The binder starts out covering one face of a helix near the target's N-terminus, a strip of mostly hydrophobic side chains edged by glutamines. The target is a sequence from the retrovirus-related pol polyprotein of transposon opus, from Gastropoda. All structures and binding effects described here are predicted by computation, not measured in a laboratory.

Target sequence: MSQPQGESIQALLAALTSQLQSMTVQPNISAVSLKLPEFWTTSPEVWFARVEAQFGTKNISTDKTKYDYVVSALDVKTAEEVQDVLVNPPDANKYSVLKRALLKAFGKS

Starting design, a three-helix minibinder of 78 residues: NMIETLERRAGRMSRRELLRIMLILAEMAIRRLRDDIRELRREAAGGDAAARAEERIAKINMRRLKKIERKVKRKLAQ

The predicted pose of the binder on its target:
Amino acid sequence: MSQPQGESIQALLAALTSQLQSMTVQPNISAVSLKLPEFWTTSPEVWFARVEAQFGTKNISTDKTKYDYVVSALDVKTAEEVQDVLVNPPDANKYSVLKRALLKAFGKS
Amino acid sequence: NMIETLERRAGRMSRRELLRIMLILAEMAIRRLRDDIRELRREAAGGDAAARAEERIAKINMRRLKKIERKVKRKLAQ
Repeated sequence: MSQPQGESIQALLAALTSQLQSMTVQPNISAVSLKLPEFWTTSPEVWFARVEAQFGTKNISTDKTKYDYVVSALDVKTAEEVQDVLVNPPDANKYSVLKRALLKAFGKS
Repeated sequence: NMIETLERRAGRMSRRELLRIMLILAEMAIRRLRDDIRELRREAAGGDAAARAEERIAKINMRRLKKIERKVKRKLAQ
């Protein structure tokens, strides 16, 4: 029971983003913060090559953790293009499925 | 960076587009959290007291997200 004068869309956005940020900080990634560049819709193959190098350097090998990092690097337009995978991810191999979907949607060749 | 992108674009979006994207983000987070709770329950059943404590925190986060989702849905219905 909190809010007074209209929970504006801005207030809901702030609450949502605060909640999402608290959930993306994972102890299992250790104390080292991984910063990925925003997804490159024009060069997704190169982006994944760079990201996978960082996963190797930072010892990030878990399917779920890799998936979570890639999701956090997508912009809104990109997320909409692959929203079926984001809303209903498979039980296993989430990273591989998301990677393939992103390459299919943007990687044209 | 979806969060940063959303904040950057929020001023250019229609109200309805913004609410719909907020709903998608909330549902993604709820699904992820549900998977985490399932894992933590398995570890807690094995006697891991730390996993039990984390499960409790995850349930609180789930409840908070569902509350936000409900409010977003109400505004979409307007």

Binder L6, L18, L19, M22 and I68 cover the stretch formed by target I9, L12, L13, A15 and L16. Farther along, binder I3 meets target L20, and binder L33 and L65 meet target M23. Each trial is made from the best design so far, called the baseline, and compared with it.

## Trial 1: L6→M + D36→A

Binder L6, in helix 1, rests against target L13, while D36, in helix 2, has no consistent partner. The pair is expected to leave affinity about the same and is not kept. The pose shifts, with M6 only grazing L13 and A36 meeting target I29. A loss and a gain may cancel, but the edits are not tested separately.

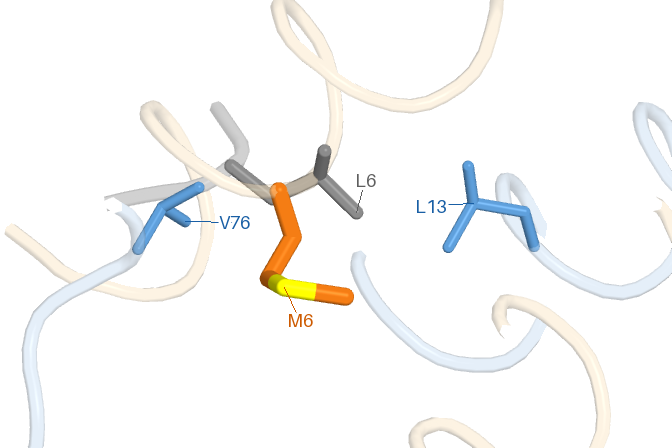
L6→M beside target L13 and V76, with the old side chain in gray, the new one in orange and target residues in blue. In every panel, a dashed line is a polar contact in that particular model; the text goes by what most predictions agree on, which may be fewer bonds.

## Trial 2: K71→R

In helix 3, binder K71 lies against target L12. Little change in affinity is expected from arginine, and the baseline stands. R71 retains L12 and forms a salt bridge with target E7. In the shifted pose, binder M28 reaches target V71 and binder D35 reaches target K64. These added contacts bring no evident benefit.

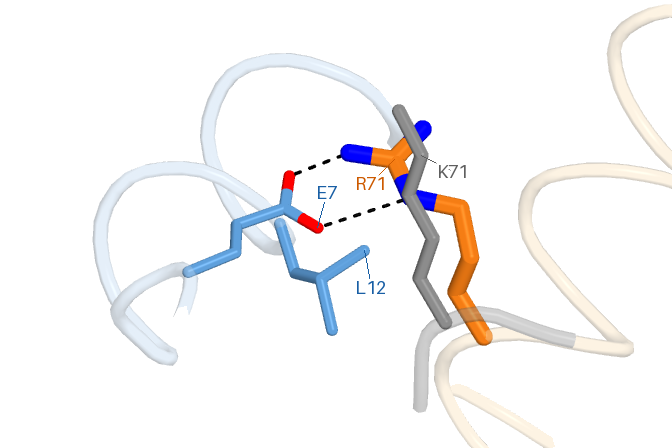
K71→R with target E7 and L12.

## Trial 3: I3→S

Binder I3, early in helix 1, sits against target T17, L20 and Q21. Serine leaves predicted affinity roughly level and is not adopted. The variant cannot be placed reliably on the target, however, so this is weak evidence that the isoleucine is dispensable.

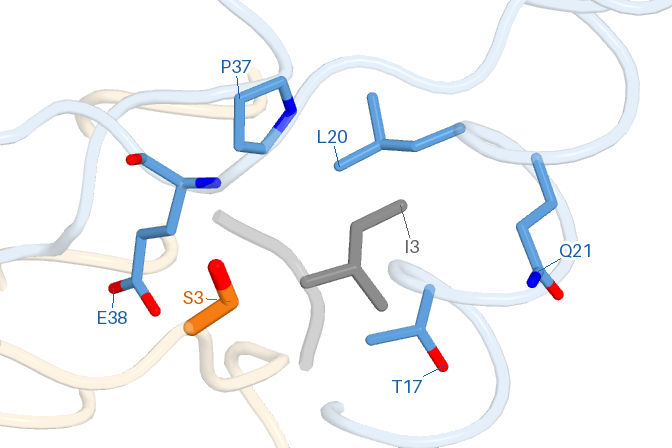
I3→S overlaid on the baseline pose, near target T17, L20 and Q21.

## Trial 4: I68→K

From helix 3, binder I68 covers target A15 and L16. Lysine is expected to reduce affinity, so isoleucine stays. The variant's binding position is uncertain. A likely explanation is that a charged amine pays to shed water against these nonpolar residues and finds no partner in return.

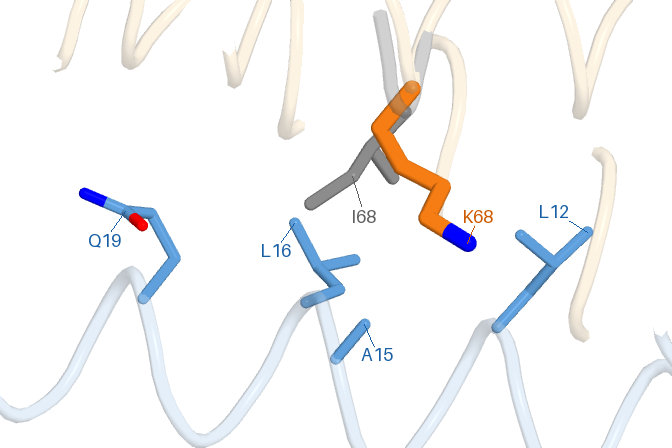
I68→K overlaid on the baseline pose, with target L12, A15, L16 and Q19.

## Trial 5: I24→M

Binder I24, in helix 2, makes no lasting contact with the target. Methionine here is expected to enhance affinity, and the variant becomes the baseline.

M24 lies against target A79, E80 and Q83, on a second helical surface. The pose shifts, bringing binder M2 onto target D75 and V76, though it also puts binder E17 near the like-charged target E80. Methionine's longer, flexible chain probably reaches a surface that isoleucine cannot, and the repositioning may supply part of the gain.

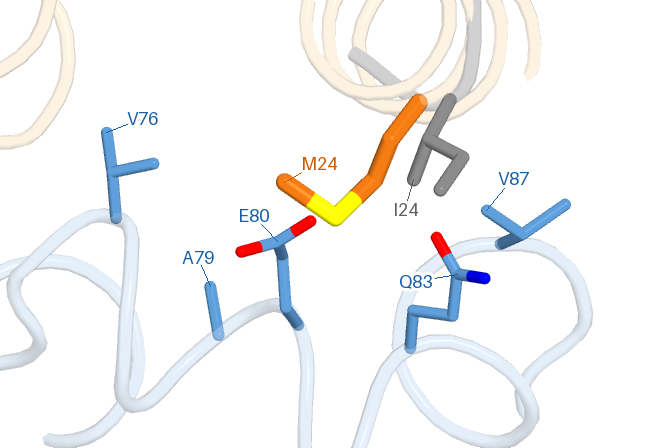
I24→M among target V76, A79, E80, Q83 and V87.

## Trial 6: I21→H

One turn earlier in helix 2, binder I21 contacts target V76 and E80. Histidine is expected to reduce affinity sharply and is discarded. No dependable model of the complex emerges. A flat, polar ring plausibly fits poorly where an aliphatic side chain meets the valine and the carbon stem of the glutamate.

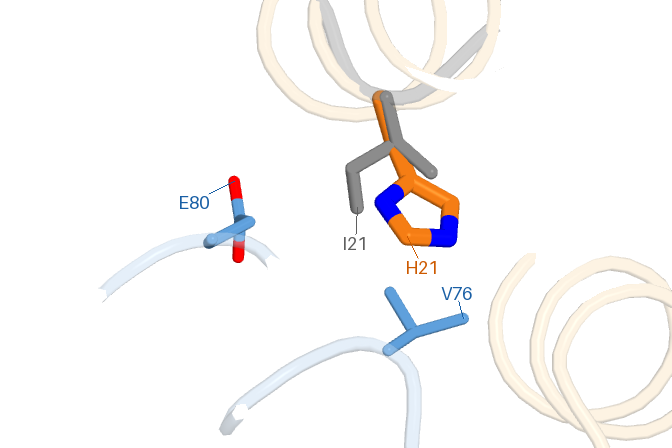
I21→H overlaid on the baseline pose, beside target V76 and E80.

## Trial 7: E7→K

The binder's own E7, in helix 1, touches target T17. Reversing its charge is expected to enhance affinity greatly, and K7 is carried forward. The lysine keeps the T17 contact and adds a hydrogen bond to target Q21. Its reach and ability to donate hydrogen bonds may suit this polar edge. One such bond seems a thin explanation for so large a change, so the altered charge may also matter.

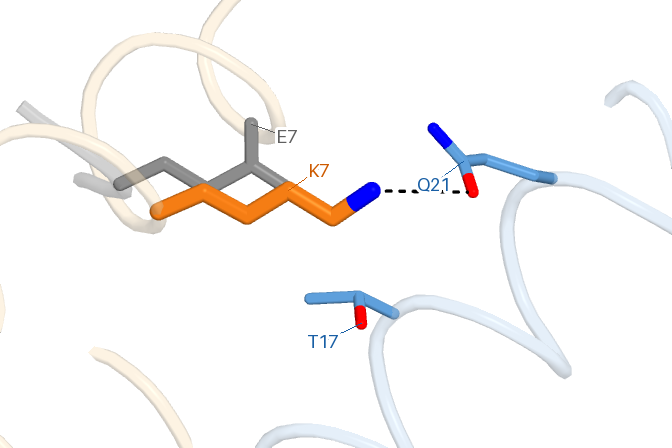
E7→K in the binder, with target T17 and Q21.

## Trial 8: M28→I

Binder M28, in helix 2, leans on target L86 and V87. The edit is expected to enhance affinity and joins the baseline.

I28 retains only L86, but contacts change elsewhere. Binder M2 gains a backbone-to-backbone hydrogen bond with target L74, and binder R32 settles against target D68 and V71, while binder R31 loses its salt bridge to target D91. The shorter, branched side chain may let the surrounding surfaces seat more closely.

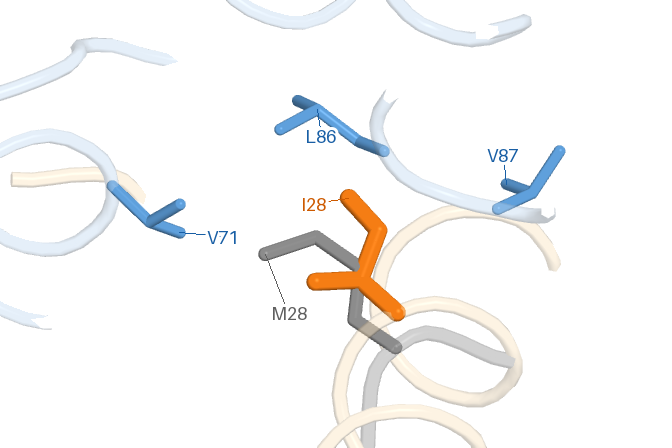
M28→I near target V71, L86 and V87.

## Trial 9: M2→Y + M22→V

Binder M2, in helix 1, contacts target D75, V76 and A79 and bonds to L74 through its backbone. Binder M22, in helix 2, covers target L12, L13 and L16. Together the edits are expected to reduce affinity severely, and both methionines stay. The variant has no trustworthy pose. Tyrosine may crowd its site, or valine may fall short of the leucines, but this trial cannot assign the loss to either.

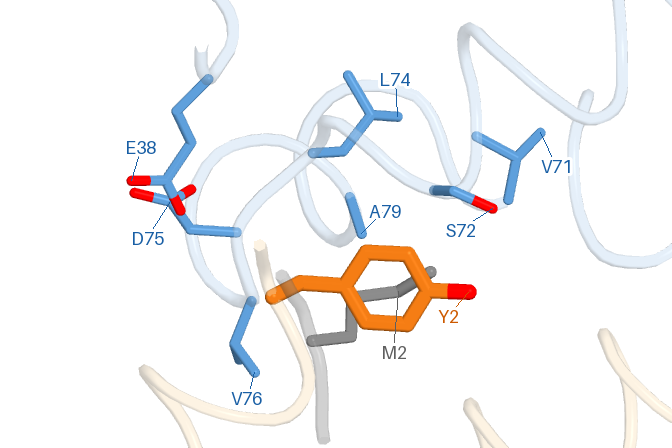
M2→Y overlaid on the baseline pose, with target residues including L74, D75, V76 and A79.

## Trial 10: R9→E

Binder R9, in helix 1, just brushes target K77. With glutamate, affinity is expected to hold steady, and the baseline is unchanged. Although its charge complements K77, E9 finds no stable partner, perhaps because it remains in solvent. Elsewhere, binder R31 regains its salt bridge to target D91, and binder R32 loses contact with target V71.

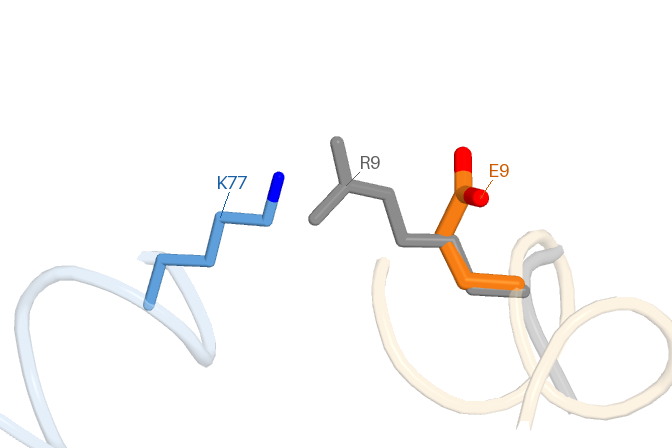
R9→E beside target K77.

## Trial 11: K75→N

Near the end of helix 3, binder K75 runs along target S8, I9 and L12 and hydrogen-bonds to the backbone of target E7. Asparagine makes no appreciable difference to predicted affinity and is not kept. N75 has only a glancing contact with L12, which suggests that the lysine's interactions at this edge contribute little.

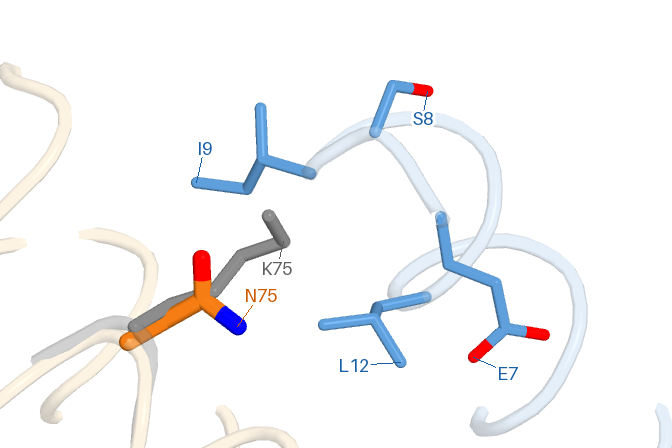
K75→N with target E7, S8, I9 and L12.

## Trial 12: M22→Q

This edit changes binder M22 alone, where it meets target L12, L13 and L16. It is expected to reduce affinity by a wide margin, so methionine remains. The complex can no longer be modelled with confidence. Glutamine is about as long as methionine, which points to polarity as the likely problem: leucine side chains offer an amide no hydrogen bonds. The earlier valine may have lacked reach instead, though its effect was not isolated.

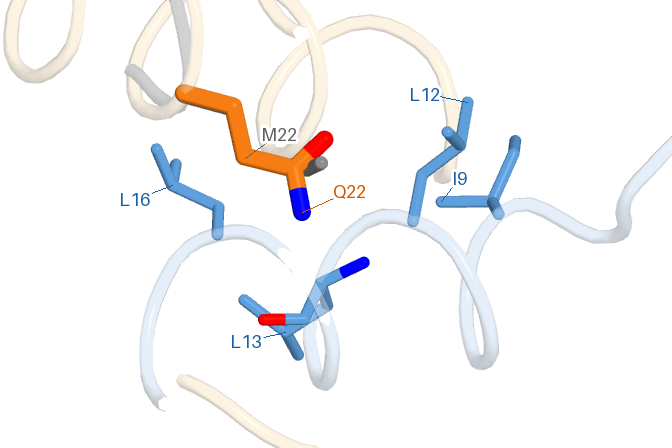
M22→Q overlaid on the baseline pose, among target I9, L12, L13 and L16.

## Trial 13: T5→S + R31→A

Binder T5, in helix 1, touches target D75 and V76. Binder R31, in helix 2, lies over target V87 and P89 and hydrogen-bonds to N88 and the V87 backbone. The combination is expected to enhance affinity, and both edits enter the baseline.

S5 keeps its neighbours and adds a hydrogen bond to the backbone of target V76. A31 retains only P89, and binder R9 now rests more fully on target K77. Smaller side chains may allow a closer fit, and alanine favors helices, but neither edit can be credited alone.

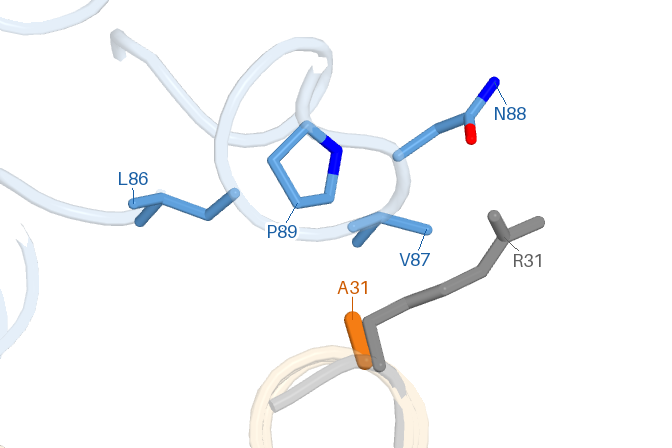
R31→A beside target L86, V87, N88 and P89.

## Trial 14: I3→V

Binder I3 still meets target T17, L20 and Q21. Shortening it to valine is expected to leave affinity essentially unchanged, and the baseline keeps isoleucine. V3 reaches the same residues, so the extra carbon appears to add little.

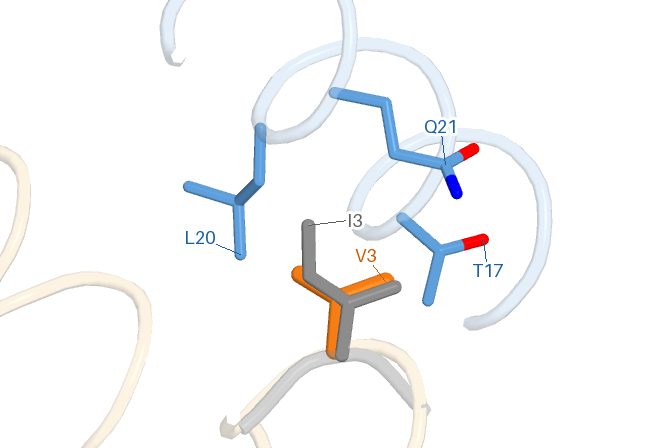
I3→V against target T17, L20 and Q21.

## Trial 15: K71→N

In the current baseline, binder K71 touches target E7 and L12 and forms a salt bridge with that glutamate. Predicted affinity is similar with asparagine, which is not adopted. N71 preserves only the L12 contact. As with arginine earlier, the salt bridge seems to matter little, possibly because water competes for both charges.

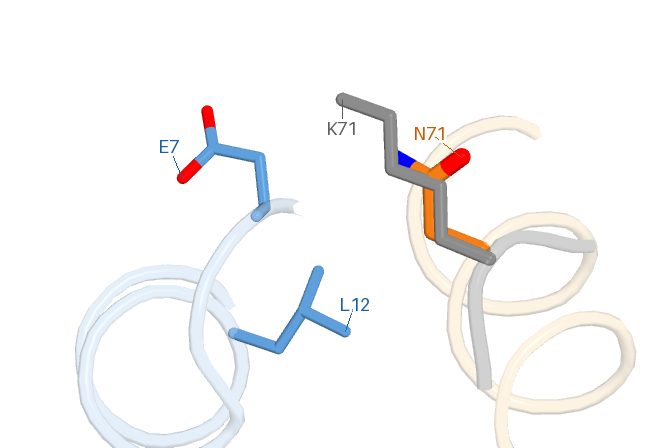
K71→N with target E7 and L12.

## Trial 16: D35→A

Binder D35, in helix 2, contacts target K64 and forms a salt bridge with target K94. No clear change in affinity is expected, and aspartate stays. A35 still touches K64 but gives up the bridge. Binder R9 also parts from target K77, and binder R32 from target V71. Alanine's helix preference might offset these losses, but the contacts alone do not explain the tie.

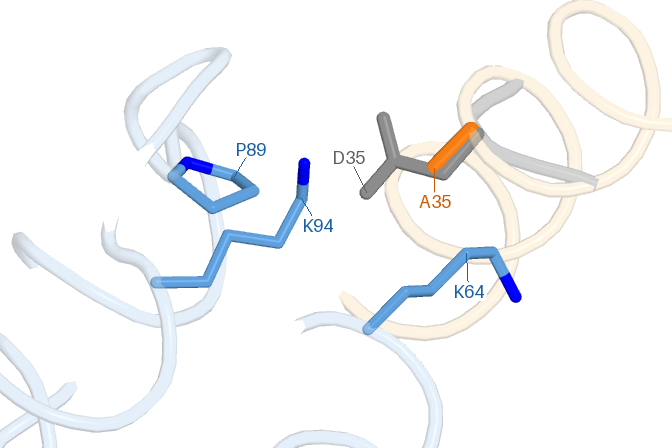
D35→A near target K64, P89 and K94.

## Trial 17: K7→R

Binder K7 now rests on target T17, without its earlier hydrogen bond to Q21. Arginine is expected to give much the same affinity, so lysine is retained. R7 only skims T17 and Q21. This suggests that replacing glutamate with a positive residue matters more here than any particular hydrogen bond.

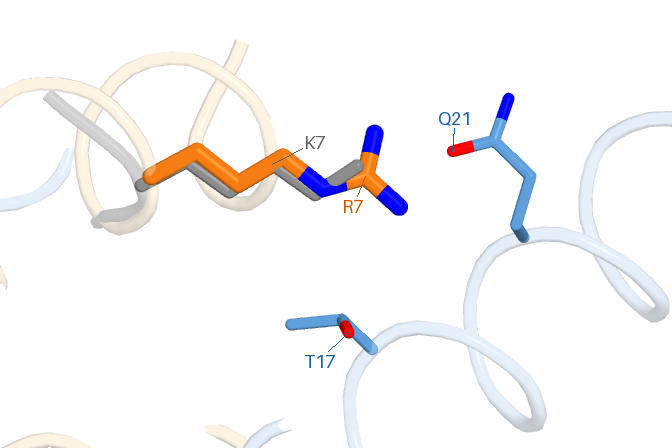
K7→R beside target T17 and Q21.

## Trial 18: K75→V

Binder K75 still lies along target S8, I9 and L12, bonded to the backbone of target E7. Valine is expected to be about neutral for affinity and is not carried forward. V75 makes faint contact with target E7, I9 and L12, while binder I68 gains target Q19 and binder V72 gains target L12. Like asparagine, it points to a tolerant position.

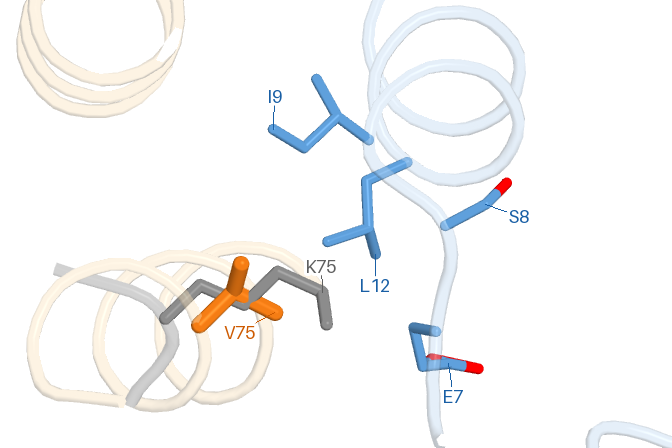
K75→V with target E7, S8, I9 and L12.

## The final design

The best design is the baseline from trial 13, carrying T5→S + E7→K + I24→M + M28→I + R31→A. Together these edits are expected to enhance affinity greatly over the start, and the interface is predicted with confidence.

Final sequence: NMIESLKRRAGRMSRRELLRIMLMLAEIAIARLRDDIRELRREAAGGDAAARAEERIAKINMRRLKKIERKVKRKLAQ

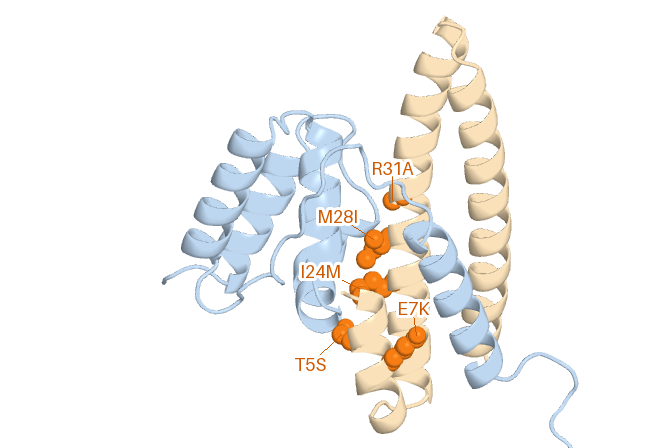
The whole final complex, with the target in pale blue, the binder in pale orange and side chains that differ from the start as orange spheres.

## What this target wants from a binder

The predictions favor a binder that covers both the N-terminal helix and the helical surface around target V71 to V87. On the first, binder positions 22 and 68 call for hydrophobic side chains: methionine against target L12, L13 and L16, and isoleucine against A15 and L16. Beside target T17 and Q21, binder position 7 does better with lysine or arginine than with glutamate.

On the second surface, the models favor binder I21 against target V76 and E80, a long, flexible M24 against A79, E80 and Q83, and a compact I28 against L86. Binder M2 also sits closely here, though its contribution is never isolated. The small binder residues S5 and A31 are favored as a pair.

The main thing to avoid is a polar or charged side chain at binder position 21, 22 or 68, along with the combination M2→Y + M22→V. Binder positions 9, 35, 71 and 75 tolerate the replacements tried, and position 3 accepts valine. Adding or removing salt bridges at the edge does little to predicted affinity, whereas disturbing the hydrophobic contacts at the centre is costly.